Single substitutions in a nanobody against a DUF1330 domain-containing protein

The starting design is a nanobody (VHH) that sits against a helical face of its target, a DUF1330 domain-containing protein from Pseudomonadota. All structures and binding outcomes described here are computed predictions, not measurements.

Target sequence: MPAYMIVEVETTDEALMAEYRKHTPGLVAKFGGKFIVRGGKTRTLEGGWTPPRVVVLEFPSYEAAEKFYESPEYKPVLEMRLKAGKSKAILVDGHSG

Starting nanobody sequence: QVQLVETGGGLVQAGGSLRLSCAASGNISNILYDGWYRQAPGKQRELVAAIFSSGFIAYADSVQGRFTISRDNAKNAVYLQMNSLTPEDTAVYFCNAAERGSSSSGLGTSYWGQGTQVTVSS

Predicted structure:
Amino acid sequence: MPAYMIVEVETTDEALMAEYRKHTPGLVAKFGGKFIVRGGKTRTLEGGWTPPRVVVLEFPSYEAAEKFYESPEYKPVLEMRLKAGKSKAILVDGHSG
Amino acid sequence: QVQLVETGGGLVQAGGSLRLSCAASGNISNILYDGWYRQAPGKQRELVAAIFSSGFIAYADSVQGRFTISRDNAKNAVYLQMNSLTPEDTAVYFCNAAERGSSSSGLGTSYWGQGTQVTVSS
């Protein structure tokens, strides 16, 4: 049912990343999504995994998340994030049970 | 009522240049960005270049260094200068303009042209 986009971000251009962040709330909402984690405090528990910033978006379906990520509207905005830092992102189905 | 119209497409030999223009037939208040996309037969439409009102410019990796996007605010026109063209640049090119949304949305209406064919022969 719901699906999640999980993004880890290391920022190298703070001003450009700030510009990117201005545009994403409206785009995410347009595709039915919402932020459930947006740069909240992290604590490494094991494995040496130390992402500086984590974002988790919830979408009503895997398809909705795909449509957001692949949309012509998002692509130019995504280029800001890709230029402003290093990131890793995955899309994962939620668990209904 | 806003219509975007592309001009400047056509047939060109590899290594040549073309300049695409995009003009709006009406007013688009509060533009967030203008962009160029292209679609080759059997492929998905892809971003070529975008220019934001902030001054940020993005290019696809495949056109970096060969294409230049620019905007003339006085003429309300957007241009794509395409140099060192190769047959792989053959596609229908679409211009796009995106309005800012309300303060709560970030993105408003998106407008698209009908497309102009660019064909690069070897």

Much of the interface gathers around target Pro76, which touches binder Tyr33 in the CDR1 loop, Leu47 in the framework, and Ala50 and Phe52 in CDR2. To one side, the binder's framework residues Tyr37 and Trp112 meet target Pro72. To the other, binder Phe56 and Ala58 lie against target Glu79. Binder Leu32 rests on target His23, while CDR3 reaches target Gly26, Leu27 and Glu73. Each round makes one substitution in the nanobody and compares the result with the current lead, which at first is the starting design.

Round 1. The substitution p.Phe56Pro replaces a CDR2 ring that lies against target Leu16, Glu79, Met80 and Lys83. The variant is predicted to bind much more weakly than the current lead and has no reliable pose. Proline probably cannot cover the same surface, and it may also distort the loop backbone.

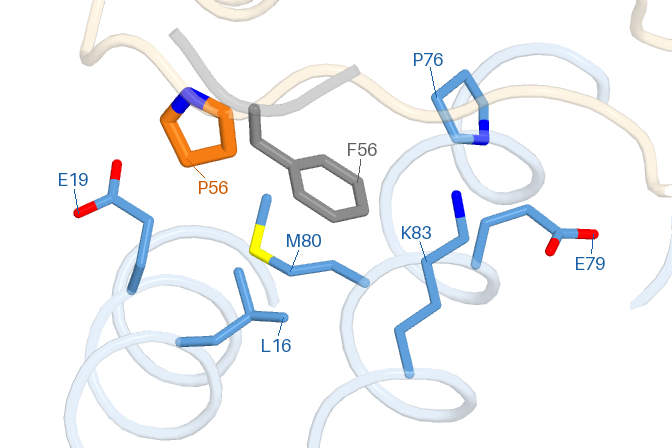
Close-up of p.Phe56Pro, with the old side chain in gray, the new one in orange, and target residues, including Leu16, Glu79, Met80 and Lys83, in blue. Only one of the repeated predictions is pictured each time, with dashes for its possible hydrogen bonds; some don't hold up in repeat predictions, and the text doesn't count them.

Round 2. With p.Phe56Val, a small branched side chain takes the place of the same ring, between target Leu16, Glu79, Met80 and Lys83. This design scores far below the current lead, and its placement on the target is uncertain. Hydrophobic character alone seems insufficient, suggesting that the site needs the reach and broad face of phenylalanine.

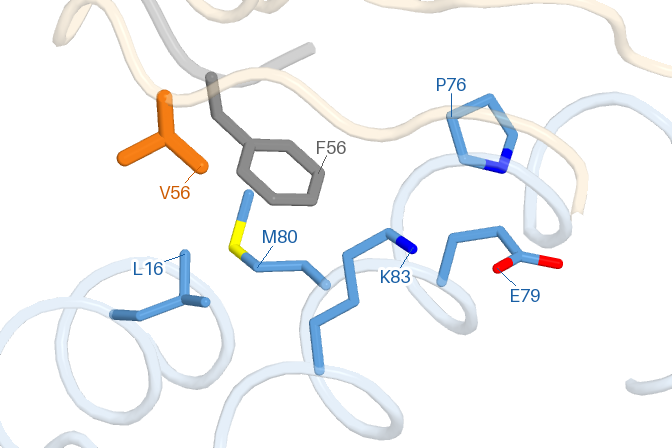
The p.Phe56Val substitution beside target Leu16, Glu79, Met80 and Lys83.

Round 3. Binder Ala58, in CDR2, rests its methyl group on target Glu79, and p.Ala58Glu puts a longer, acidic side chain there. The modelled interface deteriorates sharply, leaving no dependable pose. Crowding could be responsible, as could repulsion between the two carboxylates, and this round alone cannot separate them.

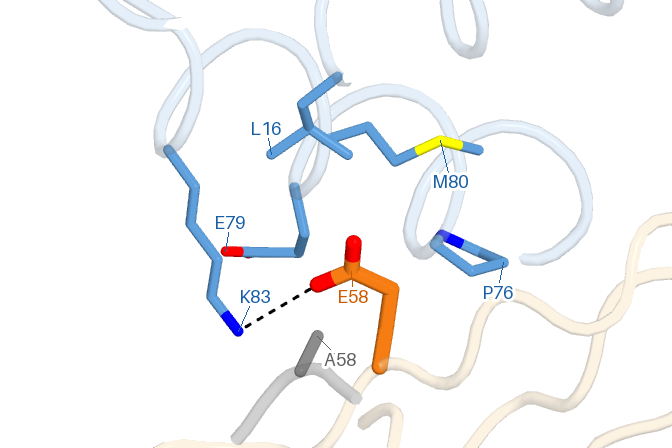
The p.Ala58Glu substitution with target Pro76, Glu79 and Lys83.

Round 4. The substitution p.Ser54Tyr enlarges a CDR2 residue that only grazes target Glu19 and Met80. It is predicted to weaken binding. Tyrosine makes fuller contact with both residues, while binder Leu107 leaves target Glu73 and meets target Lys30. Accommodating the ring may disturb the fit elsewhere, so added local contact need not be a gain.

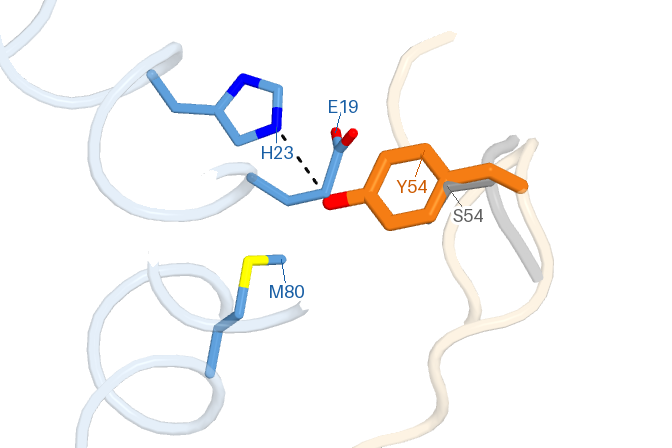
The p.Ser54Tyr substitution near target Glu19, His23 and Met80.

Round 5. In p.Ala58Lys, the CDR2 alanine that touches target Glu79 becomes a long, positively charged residue. The variant scores far below the current lead and cannot be placed with confidence. Lysine could in principle pair with the glutamate, but both charges fare badly at this position, which points to limited room as the likelier problem.

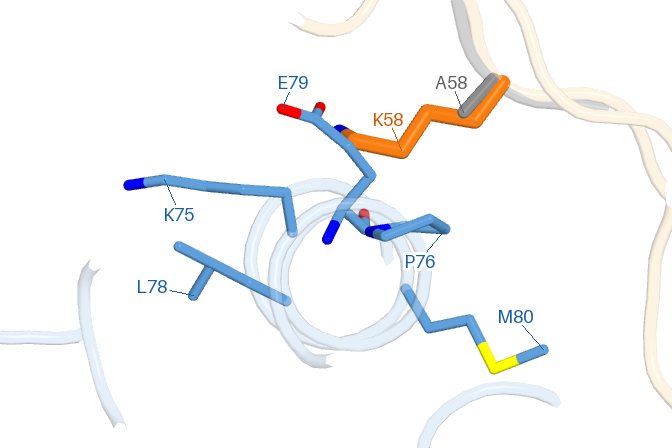
The p.Ala58Lys variant laid onto the earlier design's pose, with target Lys75, Pro76 and Glu79.

Round 6. Binder Asp34 lies in CDR1 and has no steady contact with the target; p.Asp34Met exchanges its charge for a flexible, nonpolar chain. Predicted binding is essentially unchanged, and the substitution is not kept. Methionine makes no lasting contact either, which may be why it is tolerated. Neighbouring binder Tyr33 gains a hydrogen bond to the backbone of target Pro72, with no evident benefit.

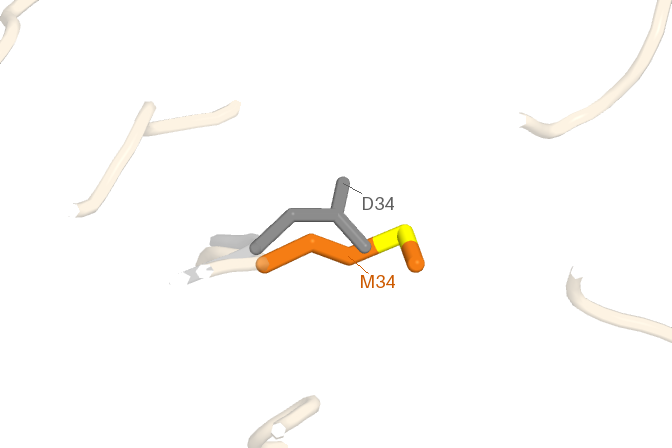
The p.Asp34Met substitution, with no target residue near enough to be drawn.

Round 7. The substitution p.Phe52Leu puts an aliphatic side chain in place of the CDR2 ring that covers target Pro76, Val77 and Met80. The design is predicted to bind more weakly. Leucine touches the same residues, but the nanobody shifts. Binder Leu32 picks up target Leu27 and Val77, binder Tyr33 bonds to the backbone of target Pro72, and binder Leu107 loses target Leu27 and Glu73. The flat ring may help set how the whole nanobody sits.

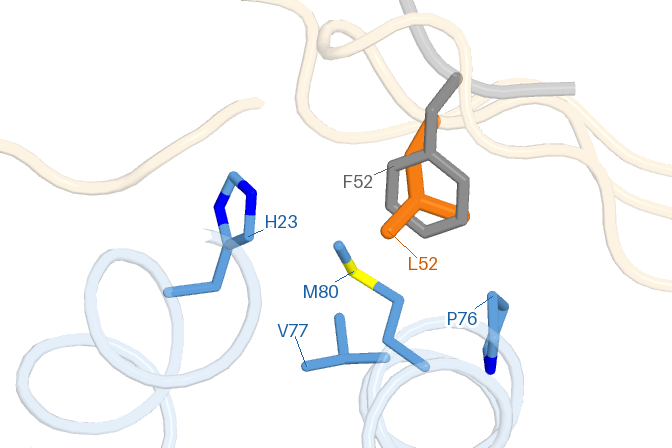
The p.Phe52Leu substitution among target His23, Pro76, Val77 and Met80.

Round 8. With p.Phe52Val, a shorter hydrophobic residue replaces that ring over target Pro76, Val77 and Met80. The variant scores below the current lead, and no trustworthy pose emerges. Together with the leucine result, this suggests that the patch favors the size and shape of an aromatic ring.

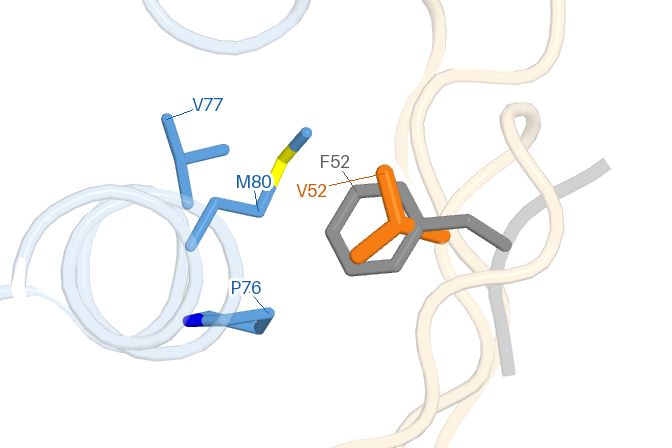
The p.Phe52Val substitution beside target Pro76, Val77 and Met80.

Round 9. Binder Ala50, in CDR2, sits against target Pro76, and p.Ala50Glu gives it both length and charge. The change is predicted to weaken binding greatly, and the binding geometry is left unresolved. A glutamate here would probably be cramped against the nonpolar proline ring and partly cut off from water.

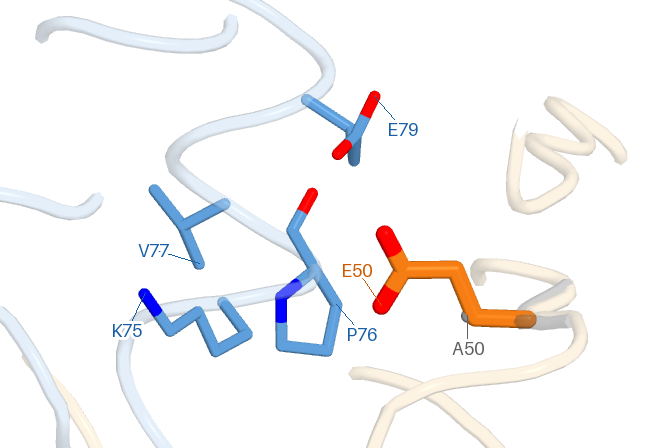
The p.Ala50Glu variant overlaid on the earlier design's pose, with target Lys75, Pro76 and Glu79.

Round 10. The substitution p.Phe56Lys brings a positive charge to the CDR2 position that contacts target Leu16, Glu79, Met80 and Lys83. The modelled interface deteriorates severely, with no convincing pose. Any attraction to target Glu79 apparently fails to make up for the missing ring, a loss that lysine shares with proline and valine.

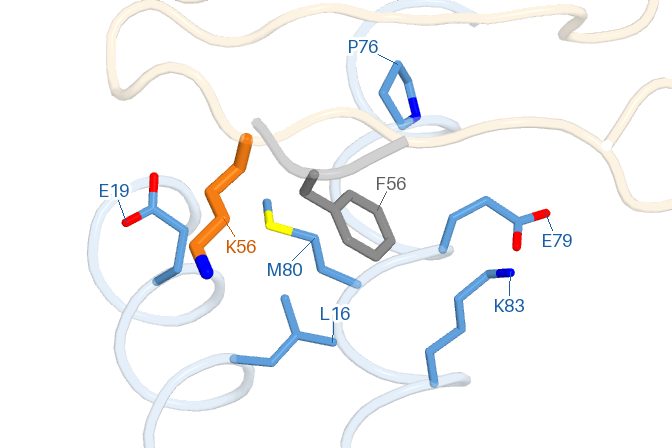
The p.Phe56Lys substitution with target Leu16, Glu79, Met80 and Lys83.

Round 11. In p.Phe52Glu, an acid replaces the CDR2 phenylalanine lying on target Pro76, Val77 and Met80. This variant is predicted to bind far more weakly, and its position on the target is unclear. The drop is larger than with leucine or valine, plausibly because losing the ring is compounded by bringing a charge to a nonpolar surface.

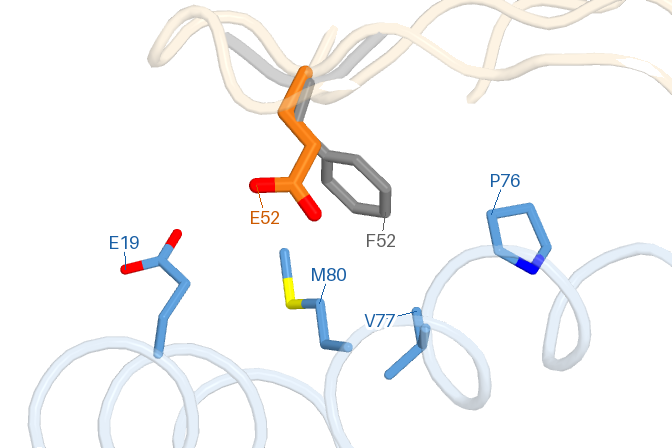
The p.Phe52Glu variant laid onto the earlier design's pose, with target Pro76, Val77 and Met80.

Round 12. Binder Ser54, in light contact with target Glu19 and Met80, becomes a long, basic residue through p.Ser54Arg. The design scores below the current lead. Arginine lies against target Glu19, and binder Arg100 forms a salt bridge with that same glutamate, while binder Leu107 loses target Glu73. As with tyrosine, extra bulk at this CDR2 position seems to cost more than the new contacts return.

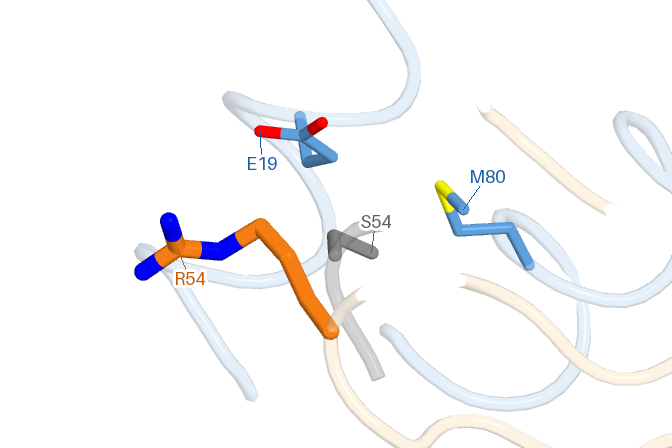
The p.Ser54Arg substitution near target Glu19 and Met80.

Round 13. The substitution p.Ser110Val alters a CDR3 serine that makes no consistent contact with the target. The variant is predicted to bind more tightly and replaces the starting design as the current lead. Valine only brushes target Glu73, which hardly explains the gain. Its branched side chain may help hold the loop in a suitable shape.

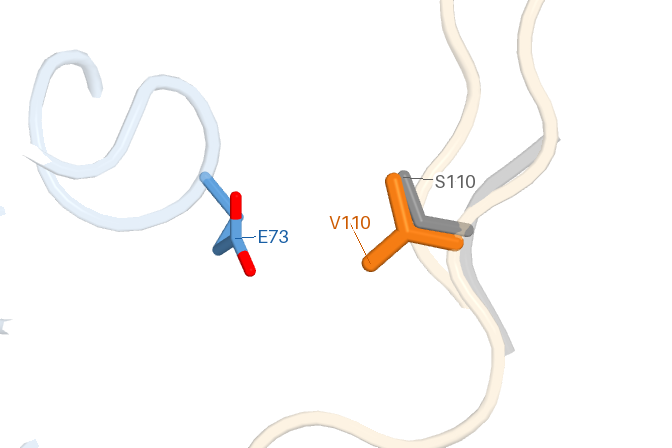
The p.Ser110Val substitution beside target Glu73.

Round 14. In the current lead, binder Tyr33 of CDR1 hydrogen-bonds to the backbone of target Glu73 and lies against both that residue and target Pro76; p.Tyr33Leu makes it aliphatic. The result scores far below the current lead and lacks a reliable pose. Leucine offers neither the hydroxyl nor the ring, and either loss could account for the outcome.

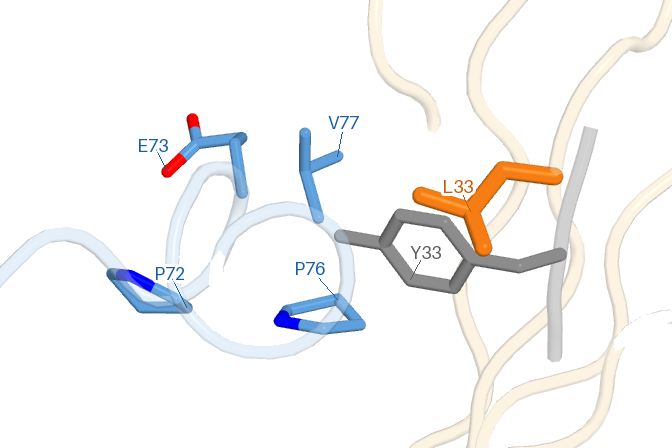
The p.Tyr33Leu substitution with target Pro72, Glu73, Pro76 and Val77.

Round 15. With p.Ser105Glu, an acid replaces a CDR3 serine that now just skims target Lys22 and His23. The variant scores about level with the current lead, so serine stays. Glutamate rests against target Lys22, but no salt bridge appears. The contact may be too exposed to water to contribute much.

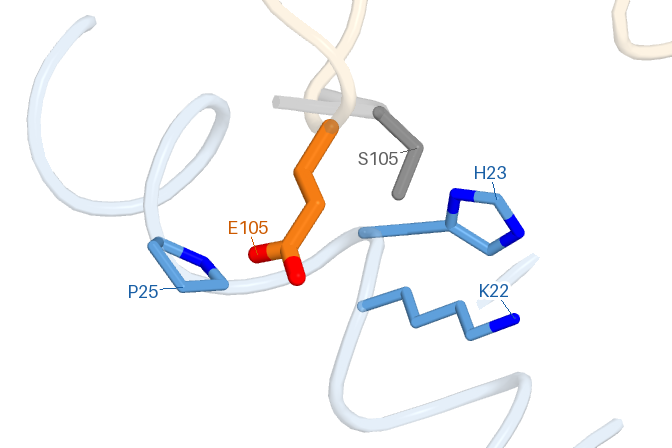
The p.Ser105Glu substitution near target Lys22, His23 and Pro25.

Round 16. The substitution p.Leu32Val shortens the CDR1 side chain that rests on target His23. It is predicted to strengthen binding and is carried forward with p.Ser110Val. Valine has only a faint contact with the histidine, and binder Leu107 loses target Glu73. These contacts do not explain the improvement, although a smaller residue might let nearby loops settle more easily.

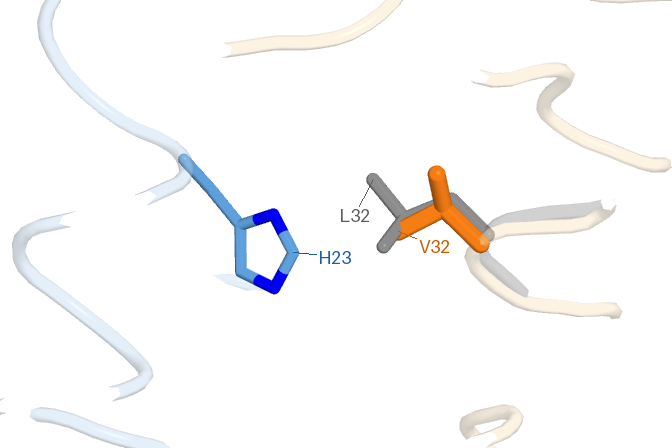
The p.Leu32Val substitution beside target His23.

Round 17. Binder Asp34 still has no steady target contact, and p.Asp34Glu lengthens this CDR1 residue while keeping its charge. The design is predicted to bind more weakly and is set aside. Glutamate makes no regular contact either, so the cause is unclear. Since methionine is tolerated in the starting design, length alone is an unlikely explanation.

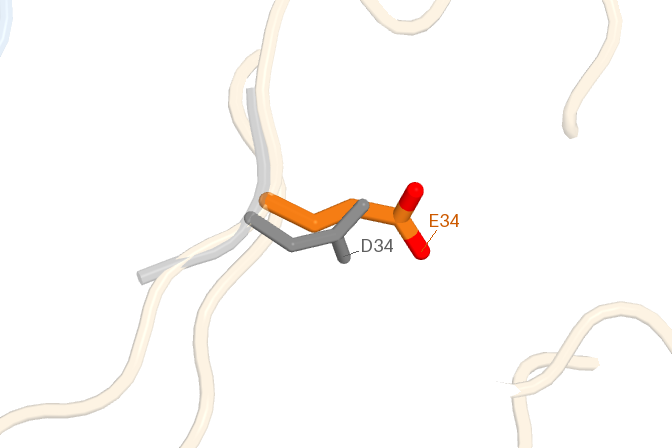
The p.Asp34Glu substitution, with no target residue close enough to show.

Round 18. In p.Leu107Val, a more compact side chain replaces the CDR3 leucine that touches target Leu27. The modelled interface improves, and the variant becomes the current lead. Valine keeps the contact with target Leu27, adds one with target His23 and forms a backbone hydrogen bond to that histidine. Binder Val32 also settles against target His23. The shorter side chain probably lets the loop draw closer to the helix.

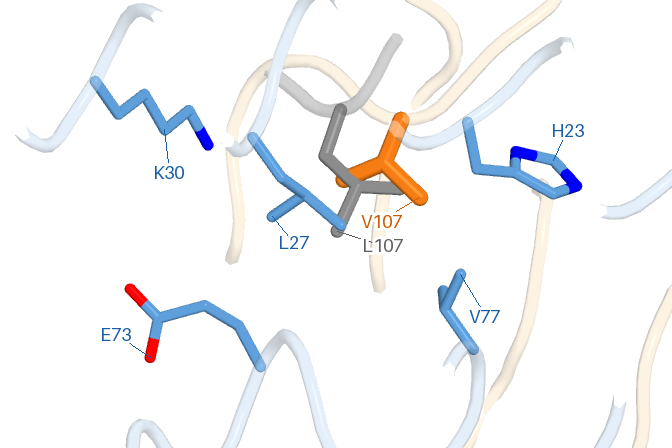
The p.Leu107Val substitution among target His23, Leu27, Lys30, Glu73 and Val77.

The best design overall combines p.Ser110Val, p.Leu32Val and p.Leu107Val. It is predicted to bind much more tightly than the starting design, and its interface is modelled with confidence. In this complex, binder Ser54 hydrogen-bonds to target Glu19, and binder Gly108 makes a backbone hydrogen bond to target Lys30.

Final nanobody sequence: QVQLVETGGGLVQAGGSLRLSCAASGNISNIVYDGWYRQAPGKQRELVAAIFSSGFIAYADSVQGRFTISRDNAKNAVYLQMNSLTPEDTAVYFCNAAERGSSSSGVGTVYWGQGTQVTVSS

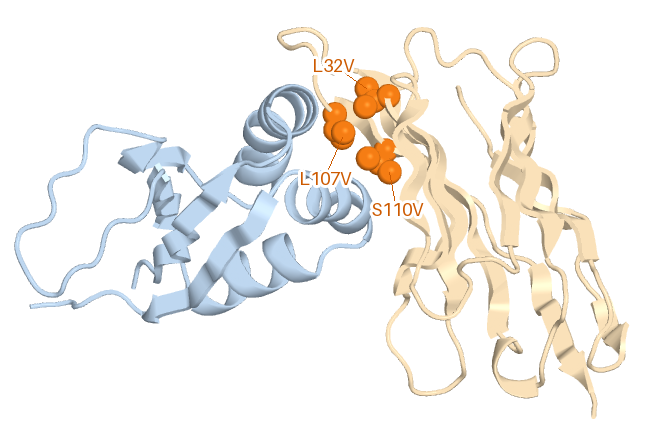
The whole final complex, with the target in pale blue, the binder in pale orange, and side chains that differ from the start as orange spheres.

Against this target, the predictions favor an aromatic core on the binder: Tyr33 bonding to the backbone of target Glu73, Phe52 over target Pro76, Val77 and Met80, and Phe56 among target Leu16, Glu79, Met80 and Lys83. Every replacement tried at these positions is predicted to weaken binding, though none is another aromatic residue. Binder Tyr37, Leu47 and Trp112 complete the surface around target Pro72 and Pro76, and their tolerance for change is untested.

Around that core, the predictions favor small side chains, with alanine at binder positions 50 and 58 and serine at 54. They prefer valine to leucine at binder positions 32 and 107, by the target's His23 helix, and valine to serine at 110. The changes to avoid are removing the core rings, placing long charged residues at binder positions 50 or 58, adding bulk at 54 and introducing glutamate at 34. Throughout this interface, the predictions reward a close fit more than a charge placed opposite one on the target.